The nanobody covered a mostly helical patch of the sulfurtransferase TusE, where aromatic rings, leucines and alanines lay among polar and charged side chains. It reached this surface mainly through its CDR2 and CDR3 loops.

Target sequence: MEFNGTEISTDAQGYLTHLQDWSEALAGEIARREGITLSEAHWQVIHFVRAFYLQYNTSPAVRMLVKAMAQAYGEEKGNSRYLFRLFPEGPAKQATKIAGLPKPVKCL

Starting nanobody: EVQLVESGGGLVQPGRSLTLSCAASGFTVSDWAMGWYRQAPGKQRELVAAIFGRYTHYADSVKGRFTISRDNAKNSIYLQMNSLRPEDTALYYCAAIDVRILRKYWGQGTQVTVSS

Co-folded model of the target and the binder:
Amino acid sequence: MEFNGTEISTDAQGYLTHLQDWSEALAGEIARREGITLSEAHWQVIHFVRAFYLQYNTSPAVRMLVKAMAQAYGEEKGNSRYLFRLFPEGPAKQATKIAGLPKPVKCL
Amino acid sequence: EVQLVESGGGLVQPGRSLTLSCAASGFTVSDWAMGWYRQAPGKQRELVAAIFGRYTHYADSVKGRFTISRDNAKNSIYLQMNSLRPEDTALYYCAAIDVRILRKYWGQGTQVTVSS
């Protein structure tokens, strides 16, 4: 994808192929292409997914994301309805893409 | 400059307790993901406990015995280690993650030795 006159390497589904290309400005553009305007609530989830990835070398599945958000920020933010409001096409999928992280390996 | 300084390690008998401390500077501990790792001689470094916001996680081998905590006023995290076993013997490292640039920082480590 092109961003600020620079070609950013992505896979066919639009996931970054190089983690070091990510910036918060690039995340805003990825989100815009997903039909999302990033709010503080979105950033809370995005930062959480990035930390999760570095600690466990994988992105969280929806159930794990819901559980972790509930533990960290309470059940009003740790539920599927809240997360799908933020990420309508799928919280785990969209948050991982916007966070600039690789698509999860499904066989693991 | 990001710095992490661990303390509180030592030699203890099996079944006893220790509290490790990690003092952080150059960032605010509540804004970053942090954790404790350990490395026994000849082994790979492994995650022991992690904290981000109010989210905590523990390795299966330490669940129910170890507790990670954070004190924002002292800009520090802690690891309470109860019911220590010889297999807990390792060099324990504090780690911090800057989620904006996906960079991990390490302390110098503090030795914990559990022996009769």

Every structure, and every verdict on whether a mutation helped, hurt or left binding alone, was computed rather than measured. Each mutant was built on and compared with the baseline, the best design up to that point. Residues are numbered sequentially along each chain, not by an antibody scheme.

## Mutant 1: V99Q

Val99, in CDR3, rested against the target's His47, Arg50 and Ala51 and made a backbone hydrogen bond to Arg50. With glutamine there, the nanobody was predicted to bind worse. It could not be placed reliably on the target, perhaps because a longer, polar side chain did not suit this close fit.

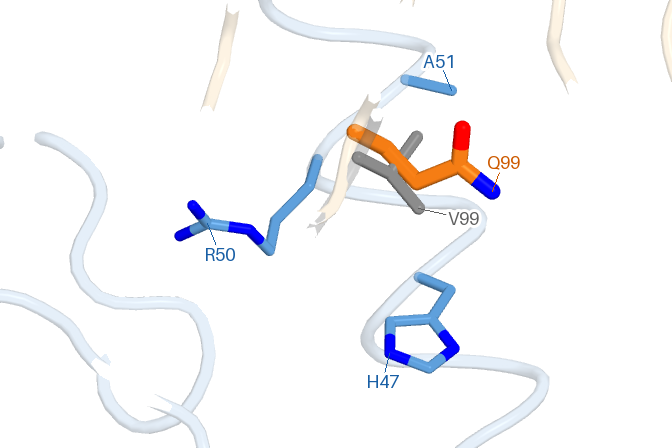
V99Q beside target His47, Arg50 and Ala51, with the old side chain in gray, the new one in orange and target residues in blue. In every panel, a dashed line is a polar contact in that particular model; only those that persist from model to model count as bonds in the text.

## Mutant 2: H57N

In CDR2, His57 leaned on the target's Tyr56 and hydrogen-bonded to it. Asparagine gave a better predicted binder, and H57N entered the baseline. Asn57 kept the hydrogen bond without the packing, which suggested that a compact polar group served this spot better than a ring.

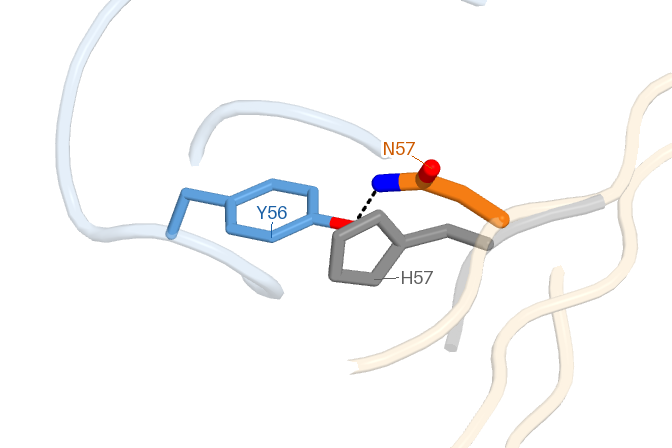
H57N next to the target's Tyr56.

## Mutant 3: L102W

Leu102 of CDR3 nestled among the target's Leu19, Arg50, Tyr53, Leu54 and Leu101. Predicted affinity was lower with tryptophan. No dependable bound arrangement emerged, and the double ring may have been too bulky for this largely hydrophobic niche.

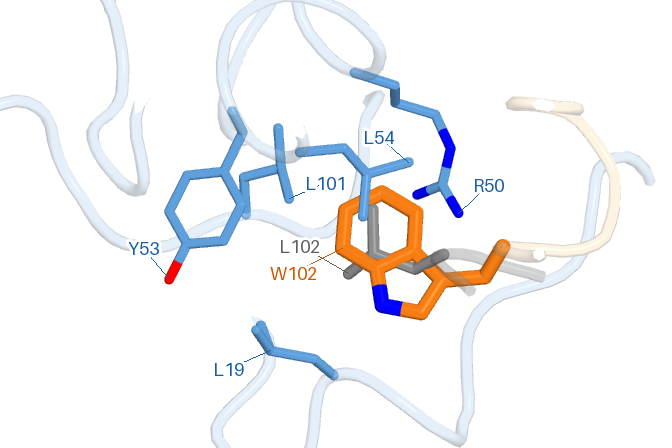
L102W with target Leu19, Arg50, Tyr53, Leu54 and Leu101.

## Mutant 4: R103M

The next CDR3 residue, Arg103, only grazed the target's Leu54. Changing it to methionine reduced predicted binding. Met103 brushed the same leucine just as lightly, so the contacts did not explain the loss.

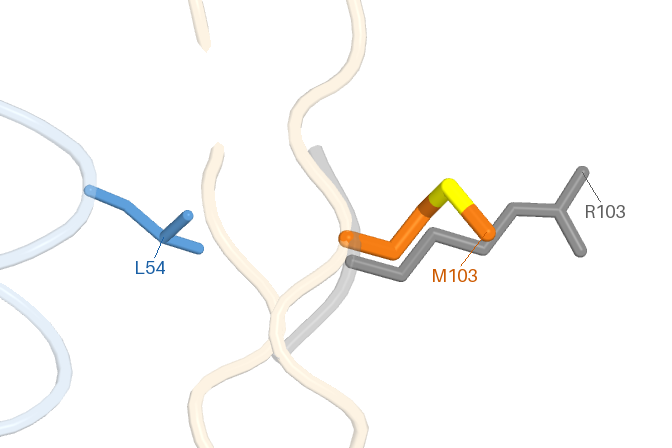
R103M near the target's Leu54.

## Mutant 5: L102F

This mutation put phenylalanine where the nanobody's Leu102 met target Leu19, Arg50, Tyr53, Leu54 and Leu101. The result was a poorer predicted binder. The ring lost Leu19 but kept the other neighbours. Taken with the tryptophan mutant, this hinted that leucine's branched shape fitted better than a larger, flat side chain.

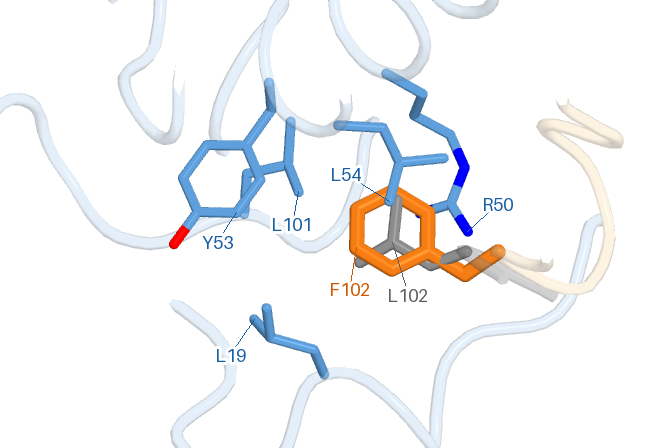
L102F among target Leu19, Arg50, Tyr53, Leu54 and Leu101.

## Mutant 6: K104E

Lys104, in CDR3, lay against the target's Leu54 and hydrogen-bonded to its backbone. The glutamate mutant was predicted to bind far worse, and its position on the target became uncertain. Lysine can donate a hydrogen bond to a backbone carbonyl while a charged glutamate side chain cannot, a plausible cause of the drop.

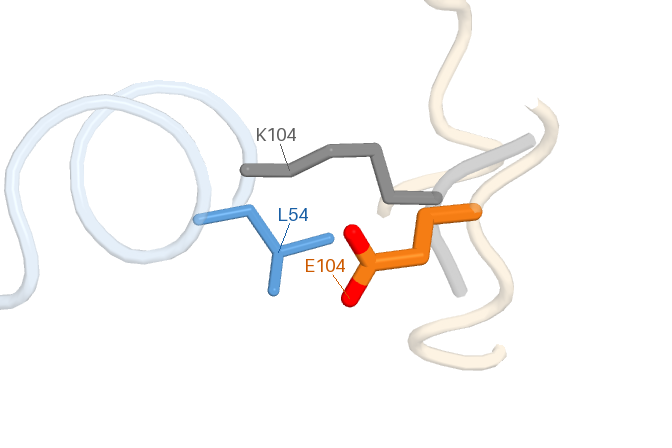
K104E, laid onto the earlier design's pose, beside the target's Leu54.

## Mutant 7: R54K

Arg54 of CDR2 touched the target's Ala72 and formed a hydrogen bond with its backbone. With lysine, predicted binding was essentially unchanged, and the baseline kept arginine. Lys54 still touched Ala72 but lacked the hydrogen bond, so that bond probably contributed little.

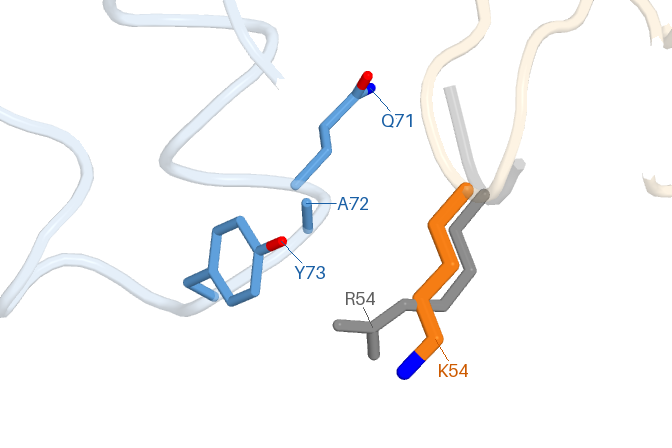
R54K with target Gln71, Ala72 and Tyr73.

## Mutant 8: I97V

In CDR3, Ile97 spanned the target's Ala51, Leu54 and Gln55. Trimming it to valine lowered predicted affinity. Val97 reached only Leu54, suggesting that isoleucine's extra carbon helped it cover this stretch of helix.

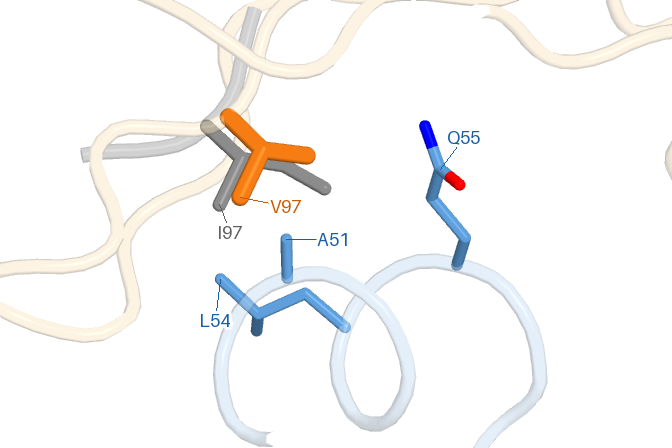
I97V against target Ala51, Leu54 and Gln55.

## Mutant 9: Y55F

The ring of Tyr55, in CDR2, sat against the target's Phe48, Met64, Ala68 and Gln71. Phenylalanine, the same ring without the hydroxyl, improved predicted binding, and Y55F joined H57N in the baseline. Phe55 retained those contacts and added the target's Lys67. A wholly nonpolar ring may have settled more easily here, with no hydroxyl to pull out of water.

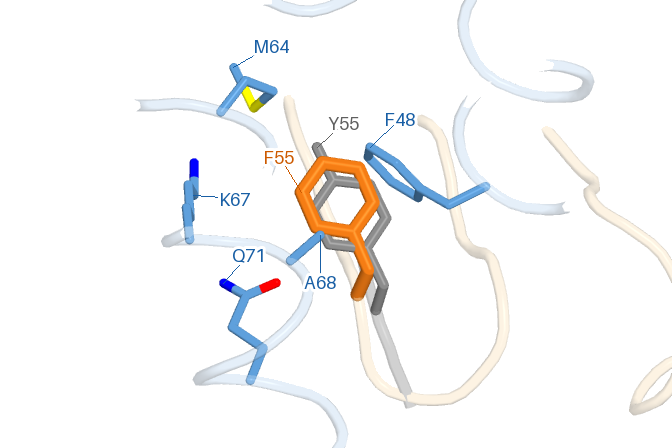
Y55F with target Phe48, Met64, Lys67, Ala68 and Gln71.

## Mutant 10: I101T

Ile101 of CDR3 made only glancing contact with the target's Arg50. Predicted affinity was far lower with threonine, and no convincing complex was found. So faint a contact could not account for this. Isoleucine might instead have supported the shape of the loop.

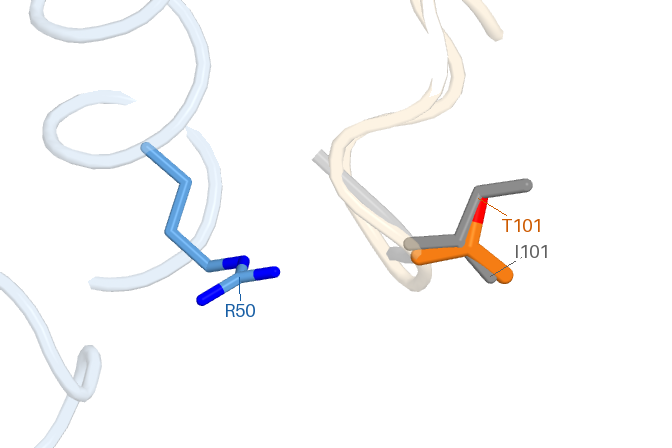
I101T near the target's Arg50.

## Mutant 11: K104I

Here isoleucine replaced the nanobody's Lys104, which packed against target Leu54 and hydrogen-bonded to its backbone. This mutant was a far poorer predicted binder. Ile104 kept the packing but not the hydrogen bond. Over in CDR2, Phe52 lost contact with the target's His47, while Phe55 and Asn57 both let go of the target's Lys67. Since neither glutamate nor isoleucine could stand in, lysine's charged amino group probably helped seat the whole nanobody.

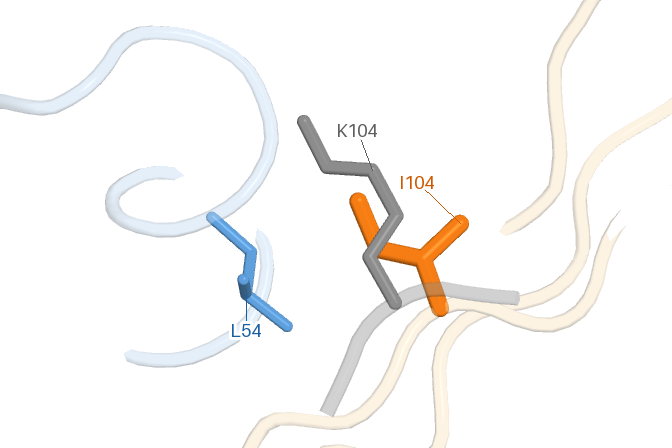
K104I beside the target's Leu54.

## Mutant 12: T56S

Thr56, in CDR2, used its backbone to hydrogen-bond to the target's Gln71. The serine version was predicted to bind worse. Ser56 merely skimmed Gln71, and the bond was gone. Threonine's branched side chain may have held the backbone in position to make it.

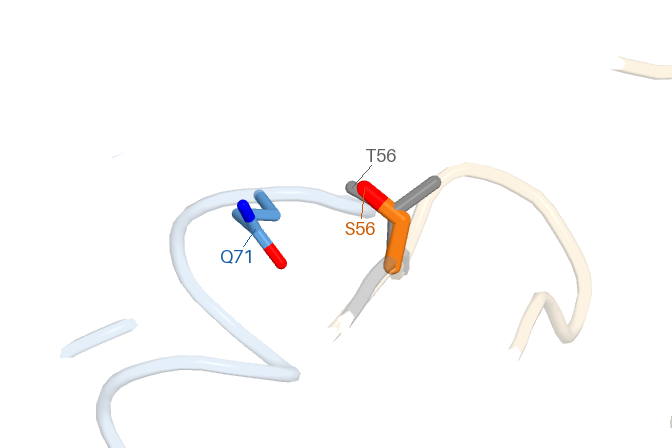
T56S next to the target's Gln71.

## Mutant 13: N57Y

In the baseline as it now stood, Asn57 of CDR2 hydrogen-bonded to the target's Tyr56 and Lys67. Tyrosine sharply reduced predicted binding. Tyr57 packed against Tyr56 but made neither bond, and the nanobody's Phe55 lost touch with target Met64 and Lys67. The large ring seemed to disturb its neighbours, in keeping with asparagine's earlier advantage over histidine.

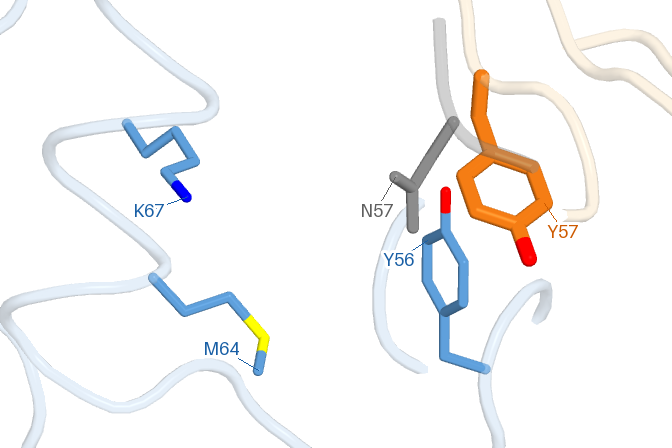
N57Y with target Tyr56, Met64 and Lys67.

## Mutant 14: F52G

Phe52 of CDR2 covered the target's His47, Phe48 and Ala51. With glycine in its place, the nanobody was predicted to bind far worse. Its placement became unreliable, most likely because removing the ring left a gap in the interface and loosened the loop.

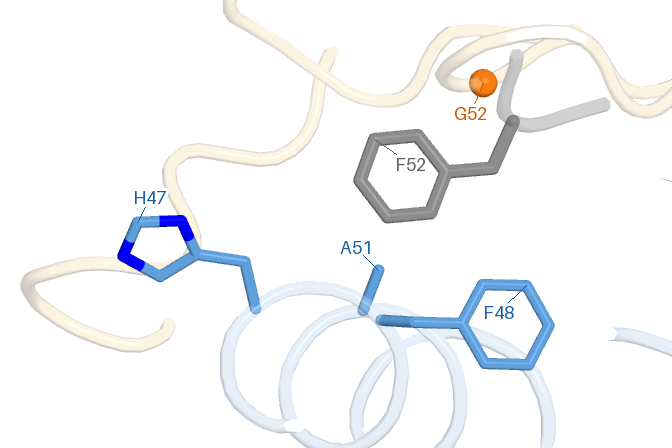
F52G beside target His47, Phe48 and Ala51.

## Mutant 15: F52Y

This mutation added a hydroxyl to the same nanobody ring, Phe52, as it lay over target His47, Phe48 and Ala51. Predicted affinity was higher, and F52Y was carried into the baseline. Tyr52 touched the same residues, so the contacts offered no clear reason for the gain.

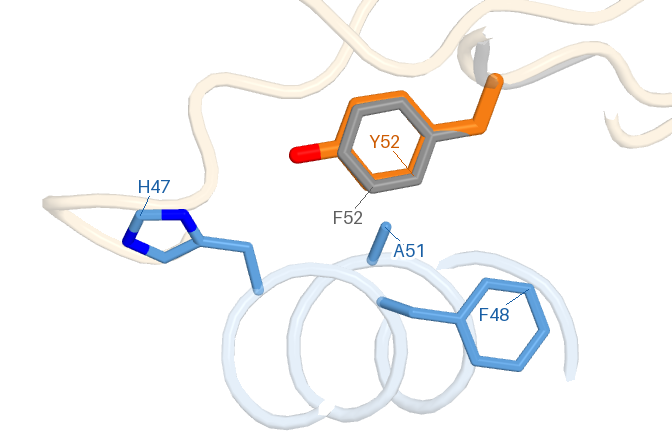
F52Y against target His47, Phe48 and Ala51.

## Mutant 16: G53V

Gly53, in CDR2, had no consistent contact with the target. Valine there made a much poorer predicted binder, even though it gained contacts with the target's Ala72 and Tyr73. Glycine may have allowed a backbone turn, or a close approach, that a branched side chain obstructed.

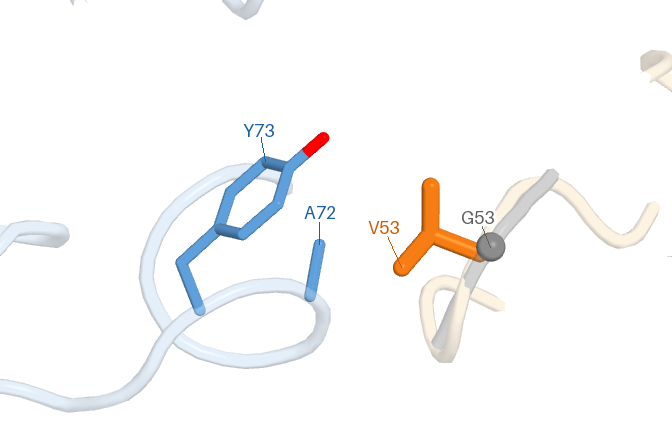
G53V near target Ala72 and Tyr73.

## What TusE wanted from a binder

The best design combined H57N, Y55F and F52Y, all in CDR2. It was predicted to bind far better than the starting nanobody, although confidence in its modelled interface was only moderate.

Final nanobody: EVQLVESGGGLVQPGRSLTLSCAASGFTVSDWAMGWYRQAPGKQRELVAAIYGRFTNYADSVKGRFTISRDNAKNSIYLQMNSLRPEDTALYYCAAIDVRILRKYWGQGTQVTVSS

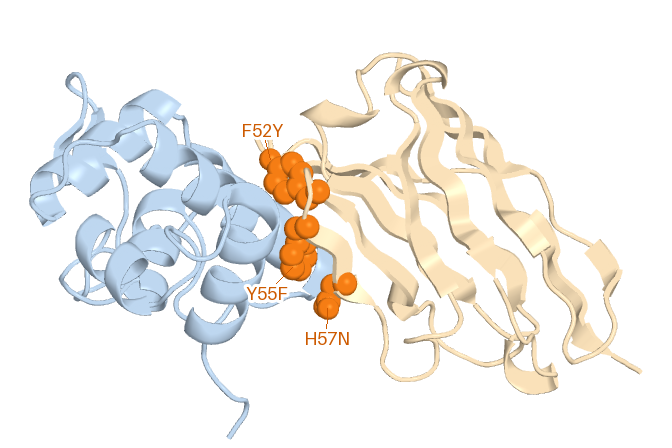
The final complex, with TusE in pale blue, the nanobody in pale orange and the side chains changed by F52Y, Y55F and H57N as orange spheres.

In CDR2, the predictions favored aromatic rings at positions 52 and 55: tyrosine over the target's His47, Phe48 and Ala51, and phenylalanine against its Phe48 and the helix from Met64 to Gln71. Around those rings they preferred glycine at 53, threonine at 56 and a compact asparagine at 57 that could hydrogen-bond to target Tyr56 and Lys67. Position 54 accepted either arginine or lysine.

In CDR3, they favored branched hydrophobic side chains, Ile97, Val99 and Leu102, along the target helix bearing Arg50 and Leu54, with Lys104 bonding to that helix's backbone. Ile101 and Arg103 were worth keeping despite their slight contact. The nanobody's Arg100 formed a salt bridge with target Glu24, and its framework Leu47 rested on target Tyr56, but neither was tested.

The changes to avoid, by these predictions, were rings at nanobody positions 57 and 102, polar replacements at 99 and 101, trimmed side chains at 52, 56 and 97, added bulk at 53, and loss of the lysine at 104.